Client: My target is a GIY-YIG domain-containing protein from Gammaproteobacteria. Its site mixes arginines and glutamates with small nonpolar patches. How does a minibinder satisfy such mixed chemistry?

The target is: MTEFTVVDISWSDRIKIHYDPDQQVHGLPEADGFQRTGFYCLYGRHPVYGPDVLLYIGETKMSATGRSFRARLGEHLKGRFWYHANLSVSLGTLEEGQQLTAQAIRAVESVLIAAHKPALNCRHIDCAMPGAEQYLIRNWEFPGALQHECSGYYWR

The starting binder is: SLSIEERADLLEKTFAEFEKAAPGSDEKKALAAQVEYELRQLVKATDYLGYLDDDQLQDLFDLLKEANKGNPAAAKELKEEIFEYIDYVRKHQ

This is the structural model for those sequences.
């Protein structure tokens, strides 16, 4: 009998990221989810795949003393995502009382990446990282382009 | 050269010495540099596992800088991240 660790993620509605054409930069609004450990999905126009494409999946990480998630996303917006129009982000938070180790967060992130193949992710596109096979992810609320259920075992 | 397990063992030992060193001392500064080097070597040797990307590695270095200054929240977070990484490497190498 195969036992799985179920990870329930609730996704926020889209948070629009504004582009300031005068300064040629994207502005990231304040939101409580940016200060919680969890995940994010970035959406926008892709020059090949069209409008409203899932561009990137990453983790959010609360850190009082390191680089904040807002700062890390800001660097992505300046670099890899500079030319993508109509950017928006959805924040994925873990169910209350559910605590994942750093290993588990990265494993779950790798399953989400493997299952959905976001256009701009570079790692885990073909398969999730070792150890992720134990996870079954369920995506709730506003999953957007995400499947409702993702198996780490399938993507091993 | 060192095996992945030997590199993980070395990093764990050096980090423990870094934790014990007095804030602001030349010893702690030297140990911080040694932790950074050993972490880079372990990340290079384990790149195939995909545990840390460049942004996540930079976050660890930022935490190391703050821990070197004596910041206790940064020291705690850094320790948790390094121990989780070493544990992961030992399990999956």
């Amino acid at each position: 009998m195969t036992e799985f660790t179920v990870v329930d993620i609730s996704w926020s509605d889209r948070i629009k990221i504004h582009y300031d054409p005068d300064q040629q930069v994207h502005g990231l609004p304040e939101a409580d989810g940016f200060q919680r450990t969890g995940f994010y999905c970035l959406y926008g126009r892709h020059p090949v795949y069209g409008p409203d494409v899932l561009l990137y999946i990453g983790e959010t990480k609360m850190s009082a003393t390191g680089r904040s998630f807002r700062a890390r996303l800001g660097e992505h917006l300046k670099g890899r995502f500079w030319y993508h129009a109509n950017l928006s982000v959805s924040l994925g938070t873990l169910e209350e009382g559910q605590q994942l180790t750093a290993q588990a967060i990265r494993a779950v992130e790798s399953v989400l990446i493997a299952a959905h193949k976001p256009a701009l992710n570079c790692r885990h596109i073909d398969c999730a990282m070792p150890g992720a096979e134990q996870y079954l992810i369920r995506n709730w609320e506003f999953p957007g382009a995400l499947q409702h259920e993702c198996s780490g075992y399938y993507w091993r | 050269s060192l095996s992945i397990e030997e590199r993980a063992d070395l990093l764990e030992k050096t980090f423990a010495e870094f934790e014990k060193a007095a804030p602001g001392s030349d010893e702690k500064k030297a140990l911080a540099a040694q932790v950074e080097y050993e972490l880079r070597q372990l990340v290079k040797a384990t790149d195939y596992l995909g545990y840390l990307d460049d942004d996540q590695l930079q976050d660890l270095f930022d935490l190391l800088k703050e821990a070197n200054k004596g910041n206790p929240a940064a020291a705690k977070e850094l320790k948790e991240e390094i121990f989780e990484y070493i544990d992961y490497v030992r399990k999956h190498q």

Consultant: It must place charges and hydrogen bonds without crowding like charges together. Every structure, gain and loss I describe is a computational estimate, not a measurement. We compare each variant with the current lead, initially your starting binder.

Client: What happens with V43N and D55L in the binder?

Consultant: The pair is favored by the calculation and becomes the current lead. On helix 3, Asp55 only grazes the target's His76, whereas Leu55 rests against both Arg72 and His76. That nonpolar contact may explain the gain, though the change at 43, away from the interface, could contribute.

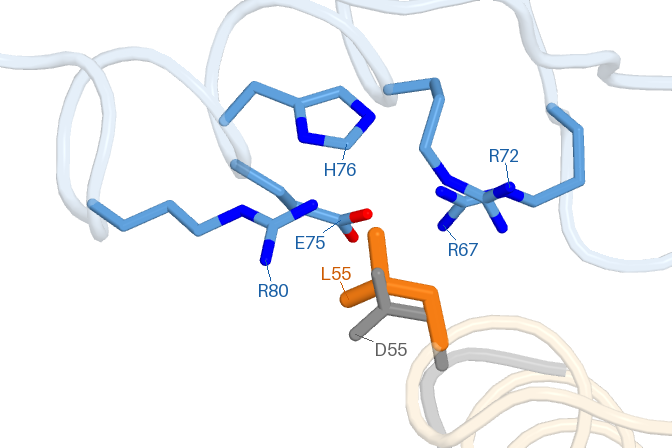
D55L near target Arg72 and His76, with old side chains gray, new ones orange and target residues blue. Each close-up shows one of several predicted models, with close polar atoms joined by dashes; some don't hold up in repeat predictions, and the text doesn't count them.

Client: What about V35I, L52Y, L55D and Y88F?

Consultant: These are computed to be unfavorable. Asp55 trades leucine's packing for a hydrogen bond to the target's His76 and a salt bridge to Arg80. On helix 4, Phe88 lacks the hydroxyl that bonds to the target's Pro130 backbone. In the loop, Tyr52 keeps target Arg106 but loses a backbone bond to Arg123, while position 35 makes no lasting contact. Several losses could be responsible.

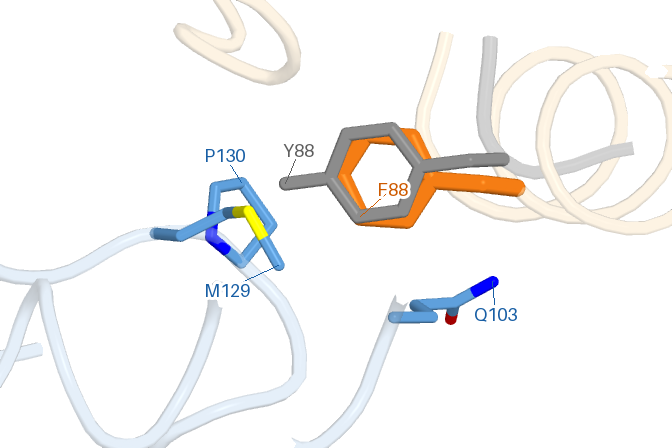
Y88F beside target Gln103, Met129 and Pro130.

Client: And G50P, L52W and E81Y?

Consultant: They are predicted to be very harmful, leaving no reliable binding arrangement. In the current lead, Gly50 bonds through its backbone to the target's His124, and Glu81 pairs with its Lys61 and Arg106. Proline restricts the backbone, tryptophan adds bulk and tyrosine removes a charge, so each is a plausible cause.

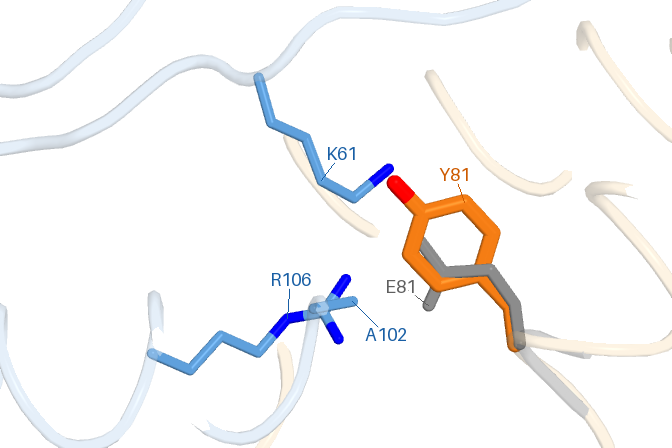
E81Y laid onto the earlier pose, near target Lys61, Ala102 and Arg106.

Client: How do L55D, L63A, Y88F and H92Y fare?

Consultant: The calculation strongly disfavors them. Asp55 again gives up packing, and Phe88 again loses its hydrogen bond. Ala63 scarcely reaches the target's Thr65, which leucine covers. Tyr92 extends histidine's contact with target Pro130 to Gly131, but any benefit is apparently outweighed.

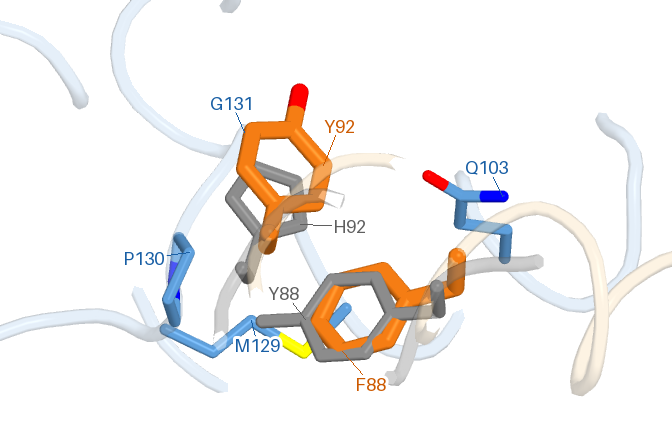
Y88F and H92Y beside target Gln103, Met129, Pro130 and Gly131.

Client: Suppose we make L49H, L52D, L63S and E66Q.

Consultant: That variant is computed to be highly unfavorable, with no trustworthy docking. Binder Leu49 and Glu66 make only glancing contacts in the current lead, but Leu52 and Leu63 lie against the target's Arg106 and Thr65. Replacing those with small polar groups probably removes useful packing.

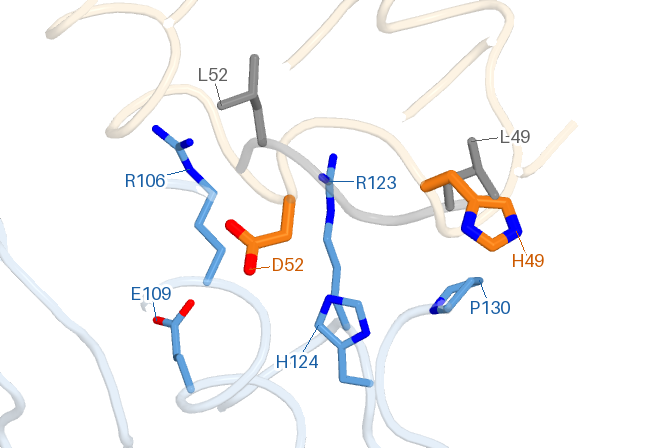
L52D and L49H laid onto the earlier pose, near target Arg106, Glu109, Arg123 and His124.

Client: What do Q56E and E84D do?

Consultant: They are strongly disfavored by the calculation. On helix 3, Gln56 hydrogen-bonds to the target's Glu59 and Glu109. Glu56 gains a salt bridge to Arg106 but puts negative charge beside both acids, so repulsion is a likely cost. On helix 4, the shorter Asp84 still has a backbone bond with target Gln103.

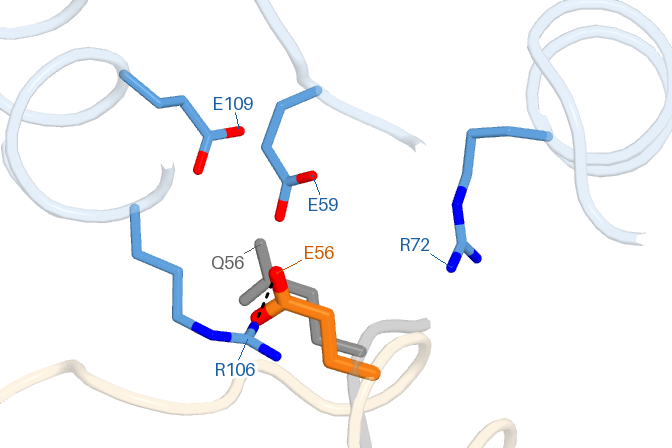
Q56E among target Glu59, Arg72, Arg106 and Glu109.

Client: How about L49M, D59R, D62E and E84K?

Consultant: The set is predicted to be severely harmful, and its placement on the target is uncertain. The binder's Asp59 normally forms salt bridges with target Arg67 and Arg72, so arginine there would face its own charge. Lys84 also reverses a charge, beside target Gln103. Positions 49 and 62 have little contact to lose.

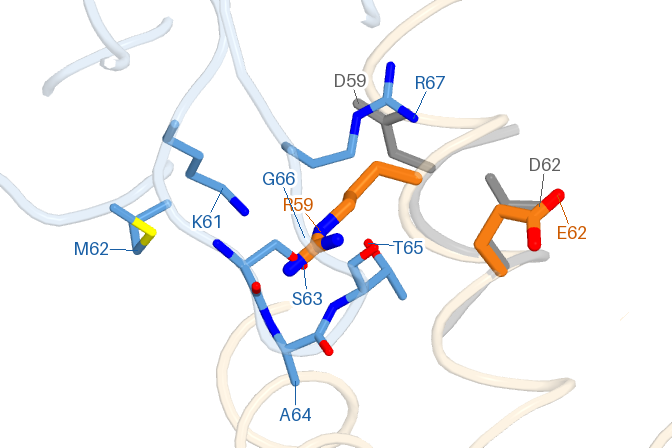
D59R and D62E laid onto the earlier pose, along the target loop from Lys61 to Arg67.

Client: And L52D, D53A and H92A?

Consultant: These are computed to be very unfavorable, again without a dependable complex. Ala53 removes an acid close to the target's Glu109, which sounds useful. However, the variant also replaces Leu52 and His92, whose packing against target Arg106 and Pro130 may matter more.

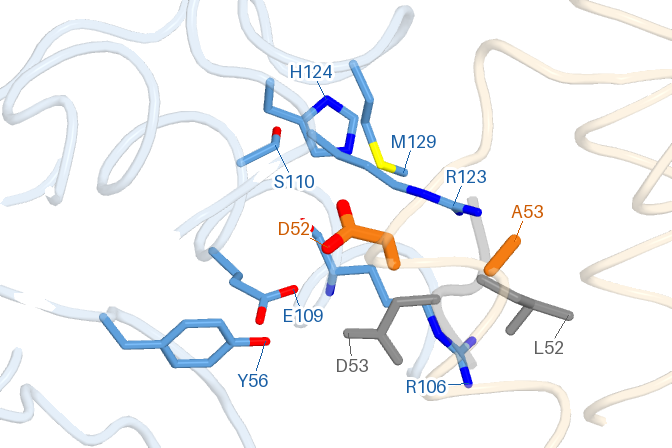
L52D and D53A laid onto the earlier pose, near target Arg106, Glu109 and Arg123.

Client: What comes of L52A, Q56L and L63K?

Consultant: The calculation disfavors them heavily and cannot place the binder with confidence. Ala52 offers little surface to the target's Arg106, Leu56 cannot donate hydrogen bonds to its Glu59 and Glu109, and Lys63 brings charge to the Thr65 contact. These possible costs cannot be separated.

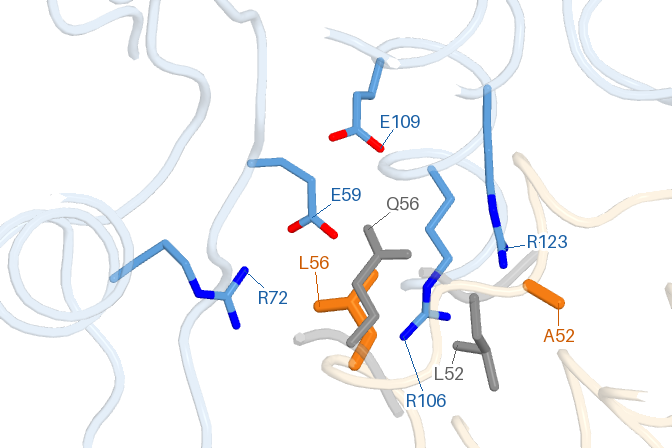
Q56L and L52A laid onto the earlier pose, near target Glu59, Arg106 and Glu109.

Client: What about A33E, L52F and H92Y?

Consultant: They are predicted to be helpful, and this variant becomes the current lead. Phe52 keeps leucine's contact with the target's Arg106, though the backbone bond to Arg123 goes. Tyr92 covers target Gly131 as well as Pro130, and position 33 stays off the interface. The larger rings may fit better, but neither earns the credit alone.

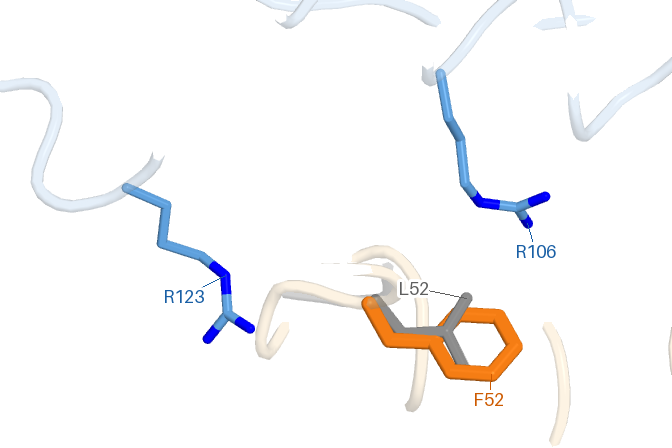
L52F beside target Arg106 and Arg123.

Client: How do D59N, A73S and E84D compare?

Consultant: They are computed to be unfavorable. Neutral Asn59 bonds to the target's Ser63 but forfeits the salt bridges to Arg67 and Arg72, probably a poor exchange. Asp84 retains only part of glutamate's hydrogen bonding with target Gln103. Position 73 just brushes target Ala64 either way.

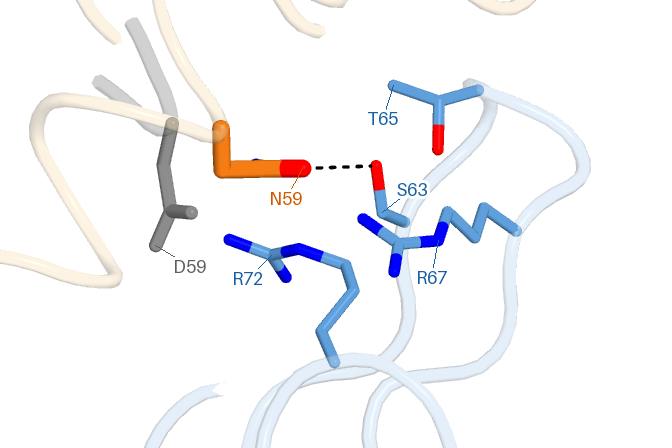
D59N near target Ser63, Arg67 and Arg72.

Client: Suppose we use F52L, L63A, E81L and E84F.

Consultant: The calculation weighs heavily against them. Leu81 loses the salt bridges to the target's Lys61 and Arg106, while Leu52 and Ala63 loosen contact with its Arg106 and Thr65. Phe84 spreads over target Thr101, Ala102 and Gln103, but that added surface apparently cannot compensate.

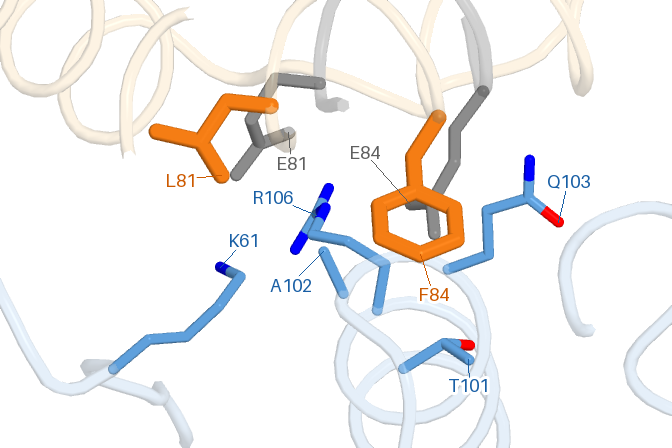
E84F and E81L near target Lys61, Ala102, Gln103 and Arg106.

Client: And D47E, D59P and E84Q?

Consultant: This combination is predicted to be very harmful. Glu47 keeps the salt bridge to the target's Arg123 but loses the backbone bond, and Gln84 still bonds to target Gln103. Pro59 is the likeliest problem, since it abandons the salt bridges to target Arg67 and Arg72 and may distort helix 3.

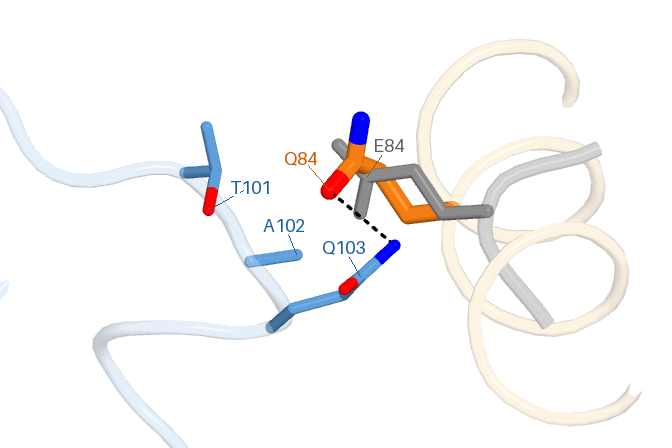
E84Q beside target Thr101, Ala102 and Gln103.

Client: What happens with L49D and D59E?

Consultant: The pair is strongly disfavored. Glu59 on the binder keeps the salt bridge to target Arg72 but loses Arg67, suggesting that length matters as well as charge. Asp49 engages the target's Arg123 and His124 more closely than leucine does, yet binder Asp47 loses its salt bridge and Gly50 its backbone bond to those same residues.

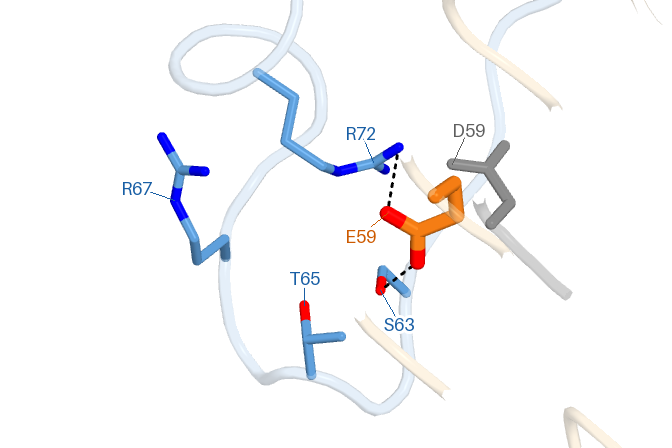
D59E near target Ser63, Arg67 and Arg72.

Client: How about Q56Y and E84L?

Consultant: They are computed to be unfavorable. Tyr56 still bonds to the target's Glu109, now bonds to the Glu59 backbone and adds packing, but binder Phe52 loses contact with target Arg106. Leu84 gives up glutamate's hydrogen bonds and hardly meets target Gln103. Either disturbance could account for the decline.

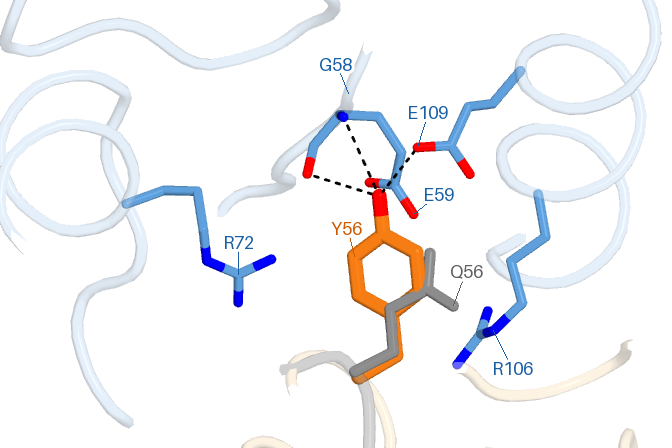
Q56Y among target Glu59, Arg72, Arg106 and Glu109.

Client: What do K29N, F52M, L64I and Y88H do?

Consultant: They are favored by the calculation and give us a new current lead. Met52 preserves the contact with target Arg106. His88, unlike phenylalanine, keeps tyrosine's hydrogen bond to the target's Pro130 backbone along with its packing. Positions 29 and 64 make no lasting target contact. Binder Tyr51 and Glu84 gain bonds to target Arg106 and Thr101, but the mutated residues' own contacts do not explain the improvement.

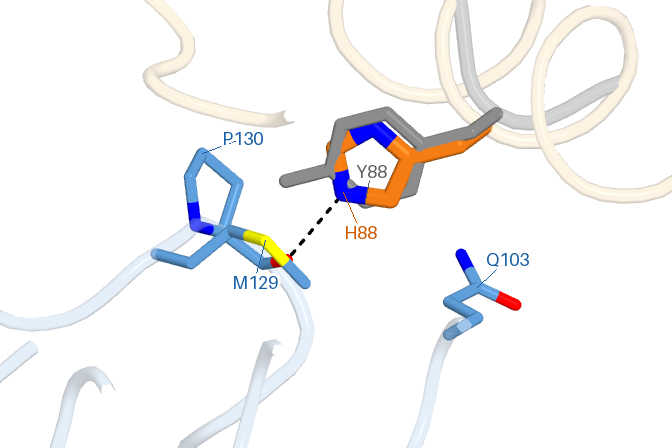
Y88H beside target Gln103, Met129 and Pro130.

Client: Which design is best overall?

Consultant: That one, which is very strongly favored over the start and has a confidently predicted interface. It carries K29N, A33E, V43N, L52M, D55L, L64I, Y88H and H92Y.

Its sequence is: SLSIEERADLLEKTFAEFEKAAPGSDEKNALAEQVEYELRQLNKATDYLGYMDDLQLQDLFDLIKEANKGNPAAAKELKEEIFEYIDHVRKYQ

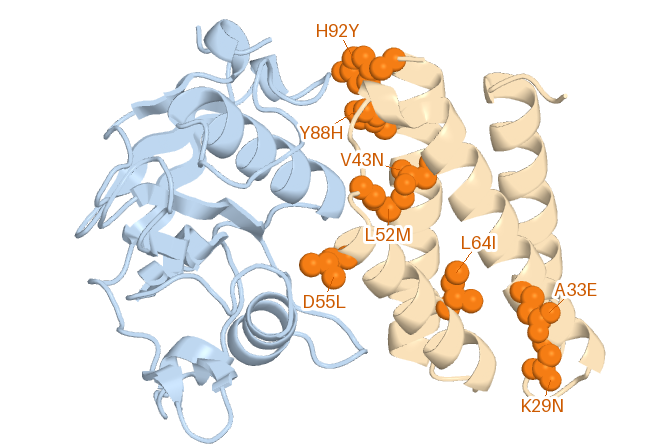
The final complex, with the target pale blue, the binder pale orange and side chains that differ from the start as orange spheres.

Client: So what does this target want from a binder?

Consultant: The predictions favor acids facing the target's positive groups: Asp47 at Arg123, Asp59 at Arg67 and Arg72, and Glu81 at Lys61 and Arg106. They favor neutral Gln56 as a donor to the target's Glu59 and Glu109, and Glu84 beside its Thr101 and Gln103.

In the binder's loop, they favor keeping Gly50 and Tyr51, with methionine, phenylalanine or leucine at 52 against target Arg106. Leucines at 55 and 63 cover target Arg72 and Thr65. Around target Pro130, a ring that donates a hydrogen bond suits position 88, and tyrosine fits at 92.

Variants with small residues at 52 or 63, an acid at 56, phenylalanine at 88, or replacements for Asp59, Glu81 or Glu84 are all disfavored. Because these mutations come in groups, each individual preference remains an inference.